Designing a nanobody against a Lachnospira LytTr DNA-binding domain-containing protein

Target, the LytTr protein: MNNNYTCISNEVLDELILHKVVFFKVNGHYLEVKLAMSDLKIKIRASLKTYKDRLIEKNFINPNQSIMINLLYVKEIDKVNKKVVMHTGDMIDISRDKYKEVLTQYIKYIGKYEESVDFI

Starting nanobody, numbered sequentially along its chain: QVQLQESGGGLVQPGGSLRLSCAASGSVKSLRDMGWYRQVPGKERELVATILIDGSTNFADSARGRFTISRGNAKNTVYLQMNNLKPEDTAVYYCWSWRSGLTSTDTWGQGTQVTVSS

Predicted complex (target, then binder):
């Protein structure tokens, strides 16, 4: 596996196709970007705080302080271990104070697709 | 339980096209993602294409630009259109689906053989 990161600017982040992004993870002064169908390692010199509102509008949530995950790619919630399991196999810790909120947001997200598909 | 049935496999010459179909039956209203994997004997199954609950599509690099994936109106059928087929596309193609909920369940079809050979 290639451990080198491709750095991109903050302005390119605004143009990034967010529905291909599984999560943004804080690593020092950088955000590491996990893509759905690529092992390409990308990092952006940015803080999560700068982009939080935009990401929330695109169905990203914070299971802990270090990461925003895309609800589109959540596979399941592991209740026993308090983890979000992503479609990529990544397991993301849910901080204790966020657990109930994460469950509620996930149930709400999947519910809008399961019940409304044939009625609209 | 969900049951998946593939169809559309067969023998085709290089450069040709095939359309795979997968019909889901049973408890289908909670299906979230559907897609296709393929397997060459002696190797692990590899993802080819998925279509997500919001209609977004994802493709493996080997399929990008040559394959398209679509979902039927009732969302319990998925199609893989495969164009410009190459000998390395020869594999058993498995339909896959994902049942949504707090606990999730993968379901796999029985597979359909695609053979690309002159």
């Amino acid at each position: 596996m290639n451990n080198n990161y491709t750095c991109i600017s903050n302005e390119v982040l605004d143009e990034l196709i967010l529905h291909k992004v599984v999560f943004f993870k804080v690593n020092g002064h950088y955000l590491e970007v996990k893509l759905a169908m690529s092992d390409l390692k990308i990092k952006i010199r940015a803080s999560l705080k700068t982009y939080k509102d935009r990401l929330i509008e695109k169905n990203f949530i914070n299971p802990n302080q270090s990461i925003m995950i895309n609800l589109l790619y959540v596979k399941e919630i592991d209740k026993v271990n308090k983890k979000v399991v992503m479609h990529t196999g990544d397991m993301i810790d849910i901080s204790r104070d966020k657990y109930k909120e994460v469950l509620t947001q996930y149930i709400k997200y999947i519910g809008k697709y399961e019940e409304s598909v044939d009625f609209i | 339980q969900v049951q998946l049935q593939e169809s559309g496999g067969g023998l085709v010459q290089p450069g040709g096209s095939l359309r795979l179909s997968c019909a889901a039956s049973g408890s289908v209203k909670s299906l979230r993602d559907m897609g296709w994997y393929r397997q060459v004997p002696g190797k692990e199954r590899e993802l080819v294409a998925t279509i997500l609950i919001d209609g977004s599509t994802n493709f493996a690099d080997s399929a990008r630009g040559r394959f398209t994936i679509s979902r039927g109106n009732a969302k319990n059928t998925v199609y893989l259109q495969m164009n410009n087929l190459k000998p390395e596309d020869t594999a058993v193609y498995y339909c896959w689906s994902w049942r949504s909920g707090l606990t999730s369940t993968d379901t796999w079809g029985q597979g359909t053989q695609v053979t690309v050979s002159s």

Every structure and effect on binding here is a computed prediction, not a measurement.

Problem: Would editing the binder's Ser30 to Asn and Arg32 to Met in CDR1, with Asn58 to Tyr in CDR2, give a better binder?

Solution: No, a worse one is predicted, and the starting design remains the incumbent. Arg32 hydrogen-bonds to the target's Tyr106 and the backbone of Leu71, Leu72 and Val74, which methionine cannot imitate. Asn58 bonds to the target's Lys20 and Tyr73. The mutant has no reliable pose, so its new contacts are unknown.

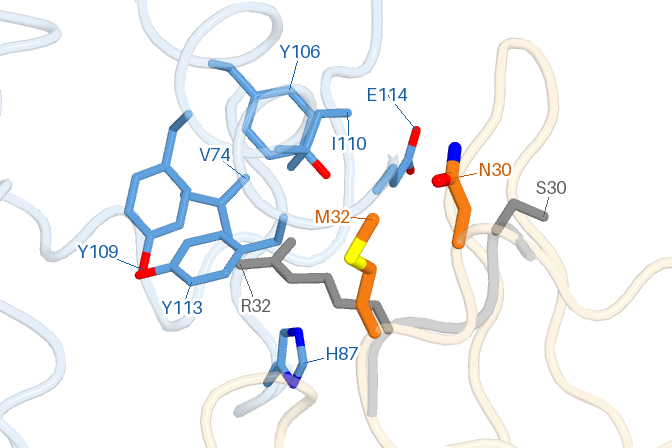
Arg32 to Met and Ser30 to Asn near target Val74, Tyr106 and Glu114, with old side chains gray, new ones orange and target residues blue. Throughout, dashed lines are the polar contacts of just the one model drawn; the text follows the consensus of the predictions, so the two can differ.

Problem: Is Ser100 to Ile, in CDR3, bad news for binding?

Solution: Yes, bad news is predicted. Ser100 hydrogen-bonds to the target's Glu114, and isoleucine has no hydroxyl. This particular design may depend on that bond, since no convincing complex emerges.

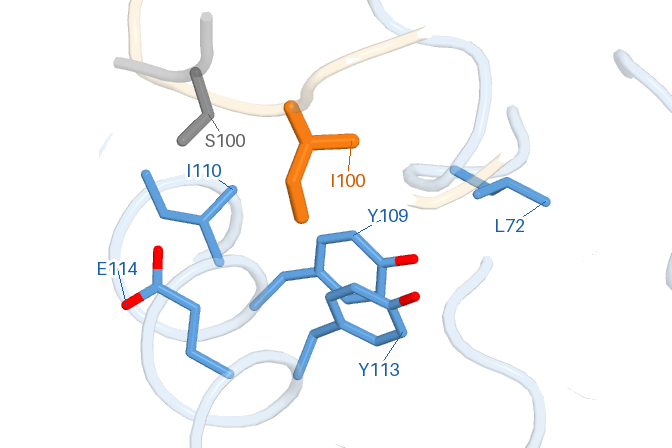
Ser100 to Ile near target Ile110 and Glu114.

Problem: Do Leu52 to Pro in CDR2, with Ser100 to Thr and Ser104 to Ile in CDR3, make a weaker binder?

Solution: Yes, the mutant is predicted to be weaker. Leu52 rests against the target's Leu72 and Tyr73, while Ser104 hydrogen-bonds to its Glu76. Proline could distort the loop and isoleucine removes a hydroxyl, but the placement is too uncertain to show either effect.

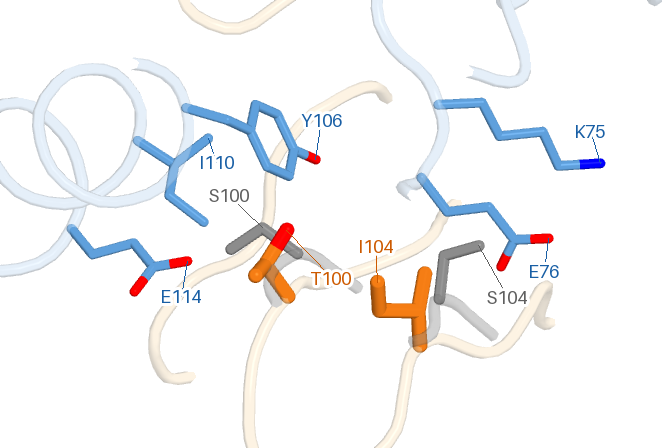
Ser104 to Ile and Ser100 to Thr near target Glu76 and Glu114.

Problem: Should Leu102 to His, in CDR3, go into affinity maturation?

Solution: No, it is predicted to undermine binding. Leu102 lies against the target's Lys79 and Ile107. Polar histidine probably suits their hydrocarbon surfaces less well, and the mutant finds no dependable position.

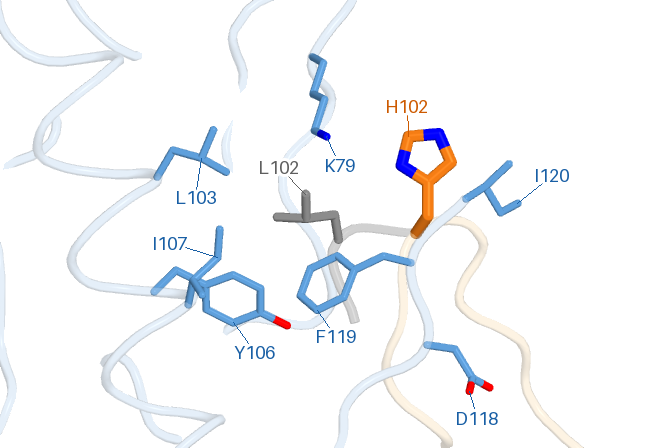
Leu102 to His near target Lys79 and Ile107.

Problem: Would Ser30 to Thr in CDR1, with Ser100 to Tyr and Gly101 to Phe in CDR3, give a better binder?

Solution: No, a worse one is expected. Ser30 only grazes the target's Glu114, and Gly101 its Tyr106 and Ile110. Two adjacent aromatic rings might crowd this target helix, though the pose is unresolved.

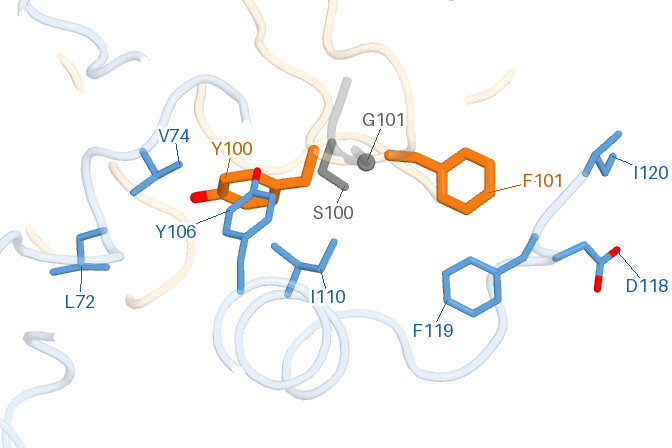
Ser100 to Tyr and Gly101 to Phe near target Tyr106 and Ile110.

Problem: Are Ser100 to Thr, Leu102 to Asp and Ser104 to Gln, all in CDR3, bad news?

Solution: Yes, the prediction is unfavorable. Threonine and glutamine could still hydrogen-bond to the target's Glu114 and Glu76, but aspartate puts charge where leucine met its Ile107. That is a plausible cost, unconfirmed without a trustworthy pose.

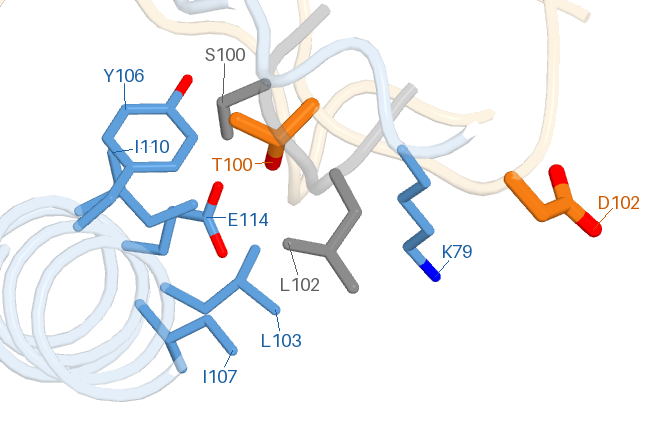
Leu102 to Asp and Ser100 to Thr near target Lys79, Ile107 and Glu114.

Problem: Do Ser30 to His and Arg32 to Asp in CDR1, with Trp98 to His in CDR3, weaken the binder?

Solution: Yes, weaker binding is predicted, with no settled pose. Aspartate cannot donate arginine's hydrogen bonds to the target's backbone, and histidine offers less surface than Trp98 lays against the target's Lys75. Either change could matter.

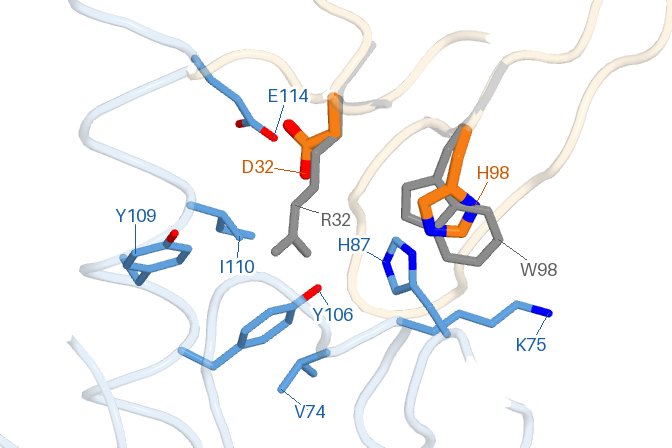
Arg32 to Asp and Trp98 to His near target Val74, Lys75 and Tyr106.

Problem: Should Arg32 to Asn in CDR1, Phe59 to Trp in CDR2 and Gly101 to Asp in CDR3 go into affinity maturation?

Solution: No, together they are expected to undermine binding. Asparagine may be too short for Arg32's bonds, and aspartate brings charge near the target's Ile110. Phe59 merely brushes the target's Met37. The mutant's placement is unclear.

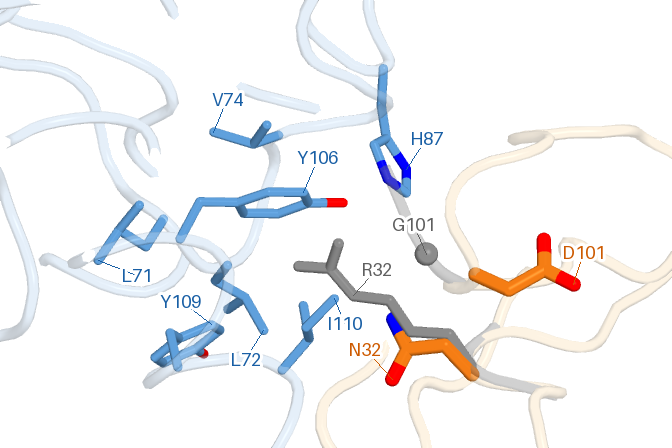
Arg32 to Asn and Gly101 to Asp near target Leu71, Val74 and Ile110.

Problem: Would Ser30 to Val in CDR1, Ile53 to Phe in CDR2 and Ser100 to Phe in CDR3 give a better binder?

Solution: No, a worse one is predicted. Ile53 sits against the target's Tyr113, and Ser100 bonds to its neighbor Glu114. Rings at both positions may fit poorly, but no credible complex is available to check.

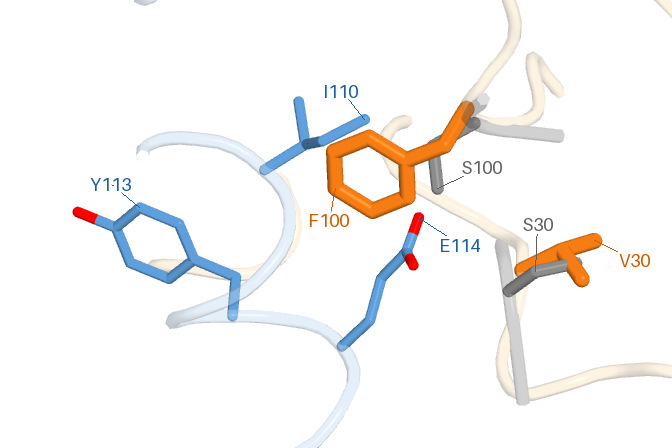
Ser100 to Phe and Ser30 to Val near target Ile110, Tyr113 and Glu114.

Problem: Are Asp33 to Asn in CDR1, Asn58 to Leu in CDR2 and Trp98 to Arg in CDR3 bad news?

Solution: No, they are predicted to be good news, and this mutant becomes the incumbent. Position 58 trades hydrogen bonds to the target's Lys20 and Tyr73 for packing against Ala36 and His87, still touching Met37. Arg98 bonds to the target's Lys75 backbone and lies against Glu76, whose charge should suit it. Asn33, like the aspartate, only skims the target's His87.

The pose also shifts. The binder's framework Tyr37 now bonds to target Lys75, its Leu52 meets target His87, and its Ile53 meets target Tyr109. Binder Arg32 loses its bonds to target Leu72 and Val74, and binder Leu47 leaves target Met37. No single edit can be credited.

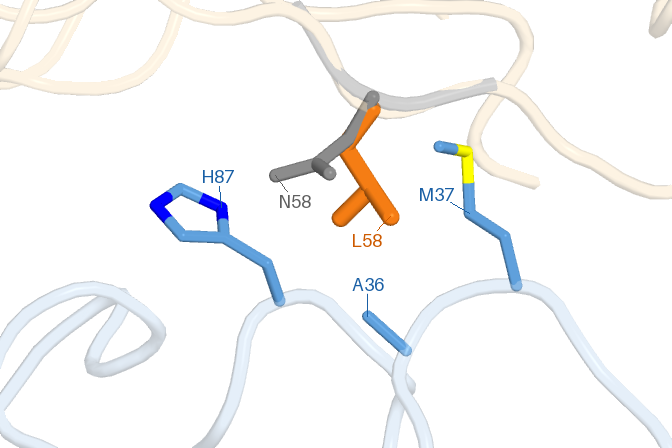
Asn58 to Leu near target Ala36, Met37 and His87.

Problem: Do Leu58 to Ile in CDR2, with Leu102 to Trp and Ser104 to Thr in CDR3, weaken the binder?

Solution: Yes, it is predicted to be far weaker, with no reliable pose. Leu102 now just grazes the target's Tyr106, and Ser104 has no lasting contact. Isoleucine's branching might spoil the fit around the target's Met37, or tryptophan might be too bulky.

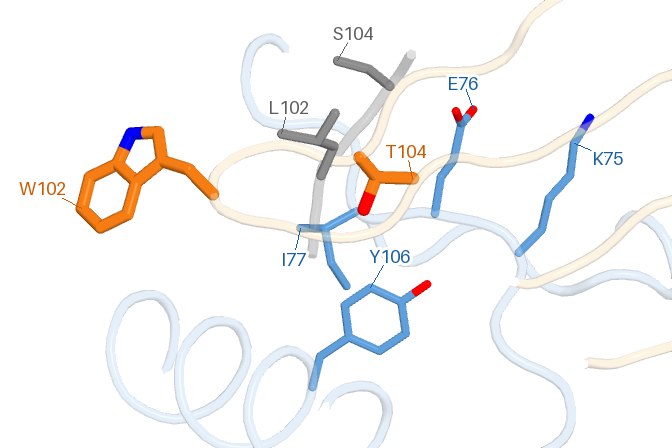
Leu102 to Trp and Ser104 to Thr near target Glu76, Ile77 and Tyr106.

Problem: Should Ser56 to Val and Leu58 to Arg in CDR2, with Ser104 to Asn in CDR3, go into affinity maturation?

Solution: No, they are predicted to undermine binding severely. Neither serine contributes much contact, so suspicion falls on placing a long, charged arginine against the target's Ala36, Met37 and His87. An uncertain pose leaves this an inference.

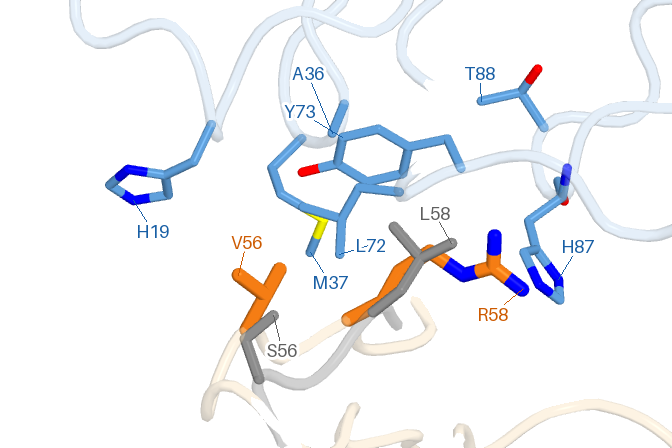
Leu58 to Arg and Ser56 to Val near target His19, Met37 and His87.

Problem: Would Thr50 to Leu in CDR2, with Leu102 to Glu and Ser104 to Asp in CDR3, give a better binder?

Solution: No, a much worse one is expected, without a convincing complex. Thr50 only brushes the target's His87, and the other two positions touch little. The old contacts hardly explain the loss, although the new acids might repel the target's Glu76.

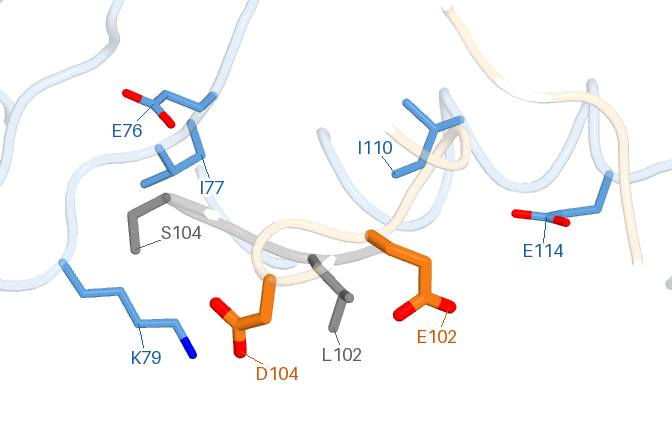
Leu102 to Glu and Ser104 to Asp near target Glu76, Ile77 and Lys79.

Problem: Is Thr57 to Pro, in CDR2, bad news?

Solution: No, it is predicted to be very good news, and this mutant is the new incumbent. Both residues scarcely reach the target's Met37, so direct contact does not explain the gain. Proline may stiffen the loop in a useful shape. Elsewhere, binder Arg32 gains a bond to the target's Lys75 backbone, and framework Arg64 a salt bridge to target Asp39. The binder's Trp96 and Asp106 lose their contacts with target Lys75.

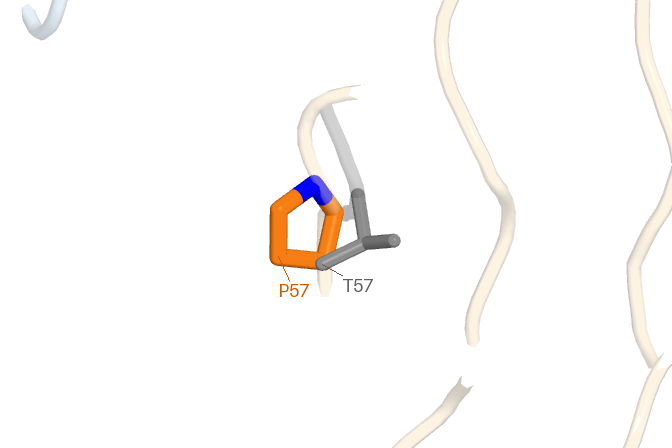
Thr57 to Pro, with no target residue close enough to be drawn.

Problem: Does Asp54 to Trp, in CDR2, weaken the binder?

Solution: Yes, it is predicted to be much weaker. Asp54 hydrogen-bonds to the target's His19 while nestling against Leu72 and Tyr113. Tryptophan removes the carboxylate and probably overfills the space, and the pose becomes indeterminate.

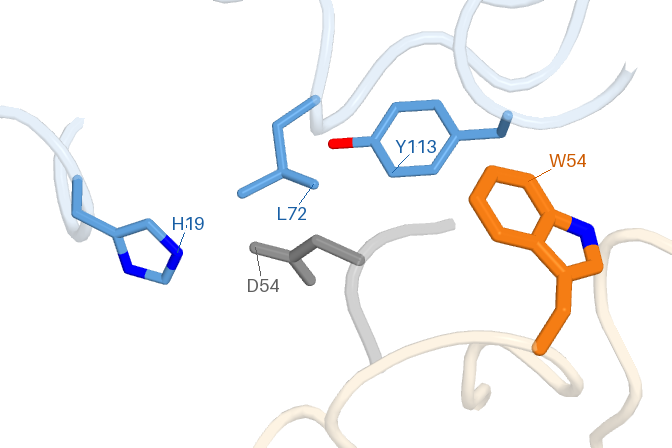
Asp54 to Trp near target His19, Leu72 and Tyr113.

Problem: Should Ser30 to Thr in CDR1, with Ser100 to Ile and Thr105 to Ser in CDR3, go into affinity maturation?

Solution: Yes, they are predicted to boost binding, and the mutant becomes the incumbent. Position 100 exchanges its hydrogen bond to the target's Glu114 for hydrophobic packing on Ile110. Position 30 grazes the target's Val117 instead of Asp118, and position 105 still has no stable contact. Binder Leu31 gains packing on target Tyr113, and binder Asn33 and Thr50 on target His87, while Arg32 loses its bonds to target Lys75 and Tyr106. Ser100 to Ile alone fared worse in the starting design, so its value may depend on the shifted pose or the accompanying edits.

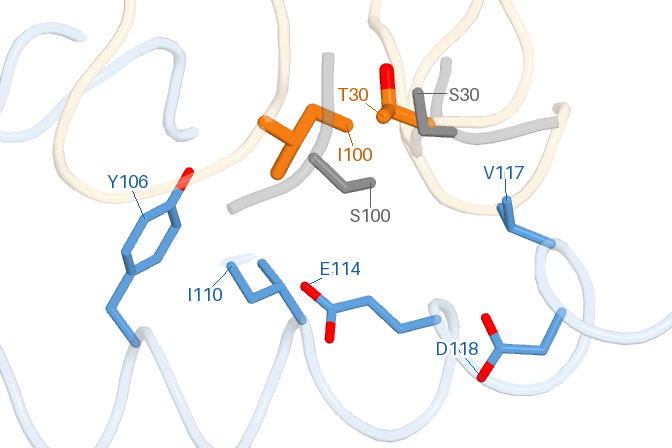
Ser100 to Ile and Ser30 to Thr near target Ile110, Glu114 and Val117.

This incumbent is the best design overall, predicted to bind far better than the start through a confidently modelled interface. It carries Ser30 to Thr, Asp33 to Asn, Thr57 to Pro, Asn58 to Leu, Trp98 to Arg, Ser100 to Ile and Thr105 to Ser.

Final nanobody: QVQLQESGGGLVQPGGSLRLSCAASGSVKTLRNMGWYRQVPGKERELVATILIDGSPLFADSARGRFTISRGNAKNTVYLQMNNLKPEDTAVYYCWSRRIGLTSSDTWGQGTQVTVSS

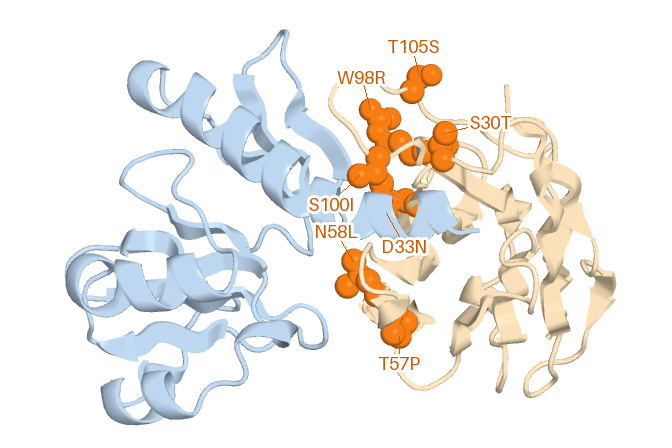
The whole final complex, with the target pale blue, the binder pale orange and side chains that differ from the start as orange spheres.

The predictions favor aliphatic side chains at binder positions 31, 53, 100 and 102, covering the target's helical surface from Tyr106 to Val117. They also favor leucines at binder positions 52 and 58, which between them cover the target's Ala36, Leu72, Tyr73 and His87, and proline at 57, probably for loop shape.

Polar contacts complete the modelled interface: binder Asp54 with target His19, binder Tyr37 with target Lys75, binder Arg64 with the target's Met37 backbone, and binder Arg98 in a salt bridge with target Glu76.

The predictions disfavor tryptophan at binder position 54 and, at least in the starting design, histidine at 102. Acids at 102, aromatic rings at 100 and replacements for Arg32 or Leu58 also fare poorly, but only in combined edits, so those warnings are less certain.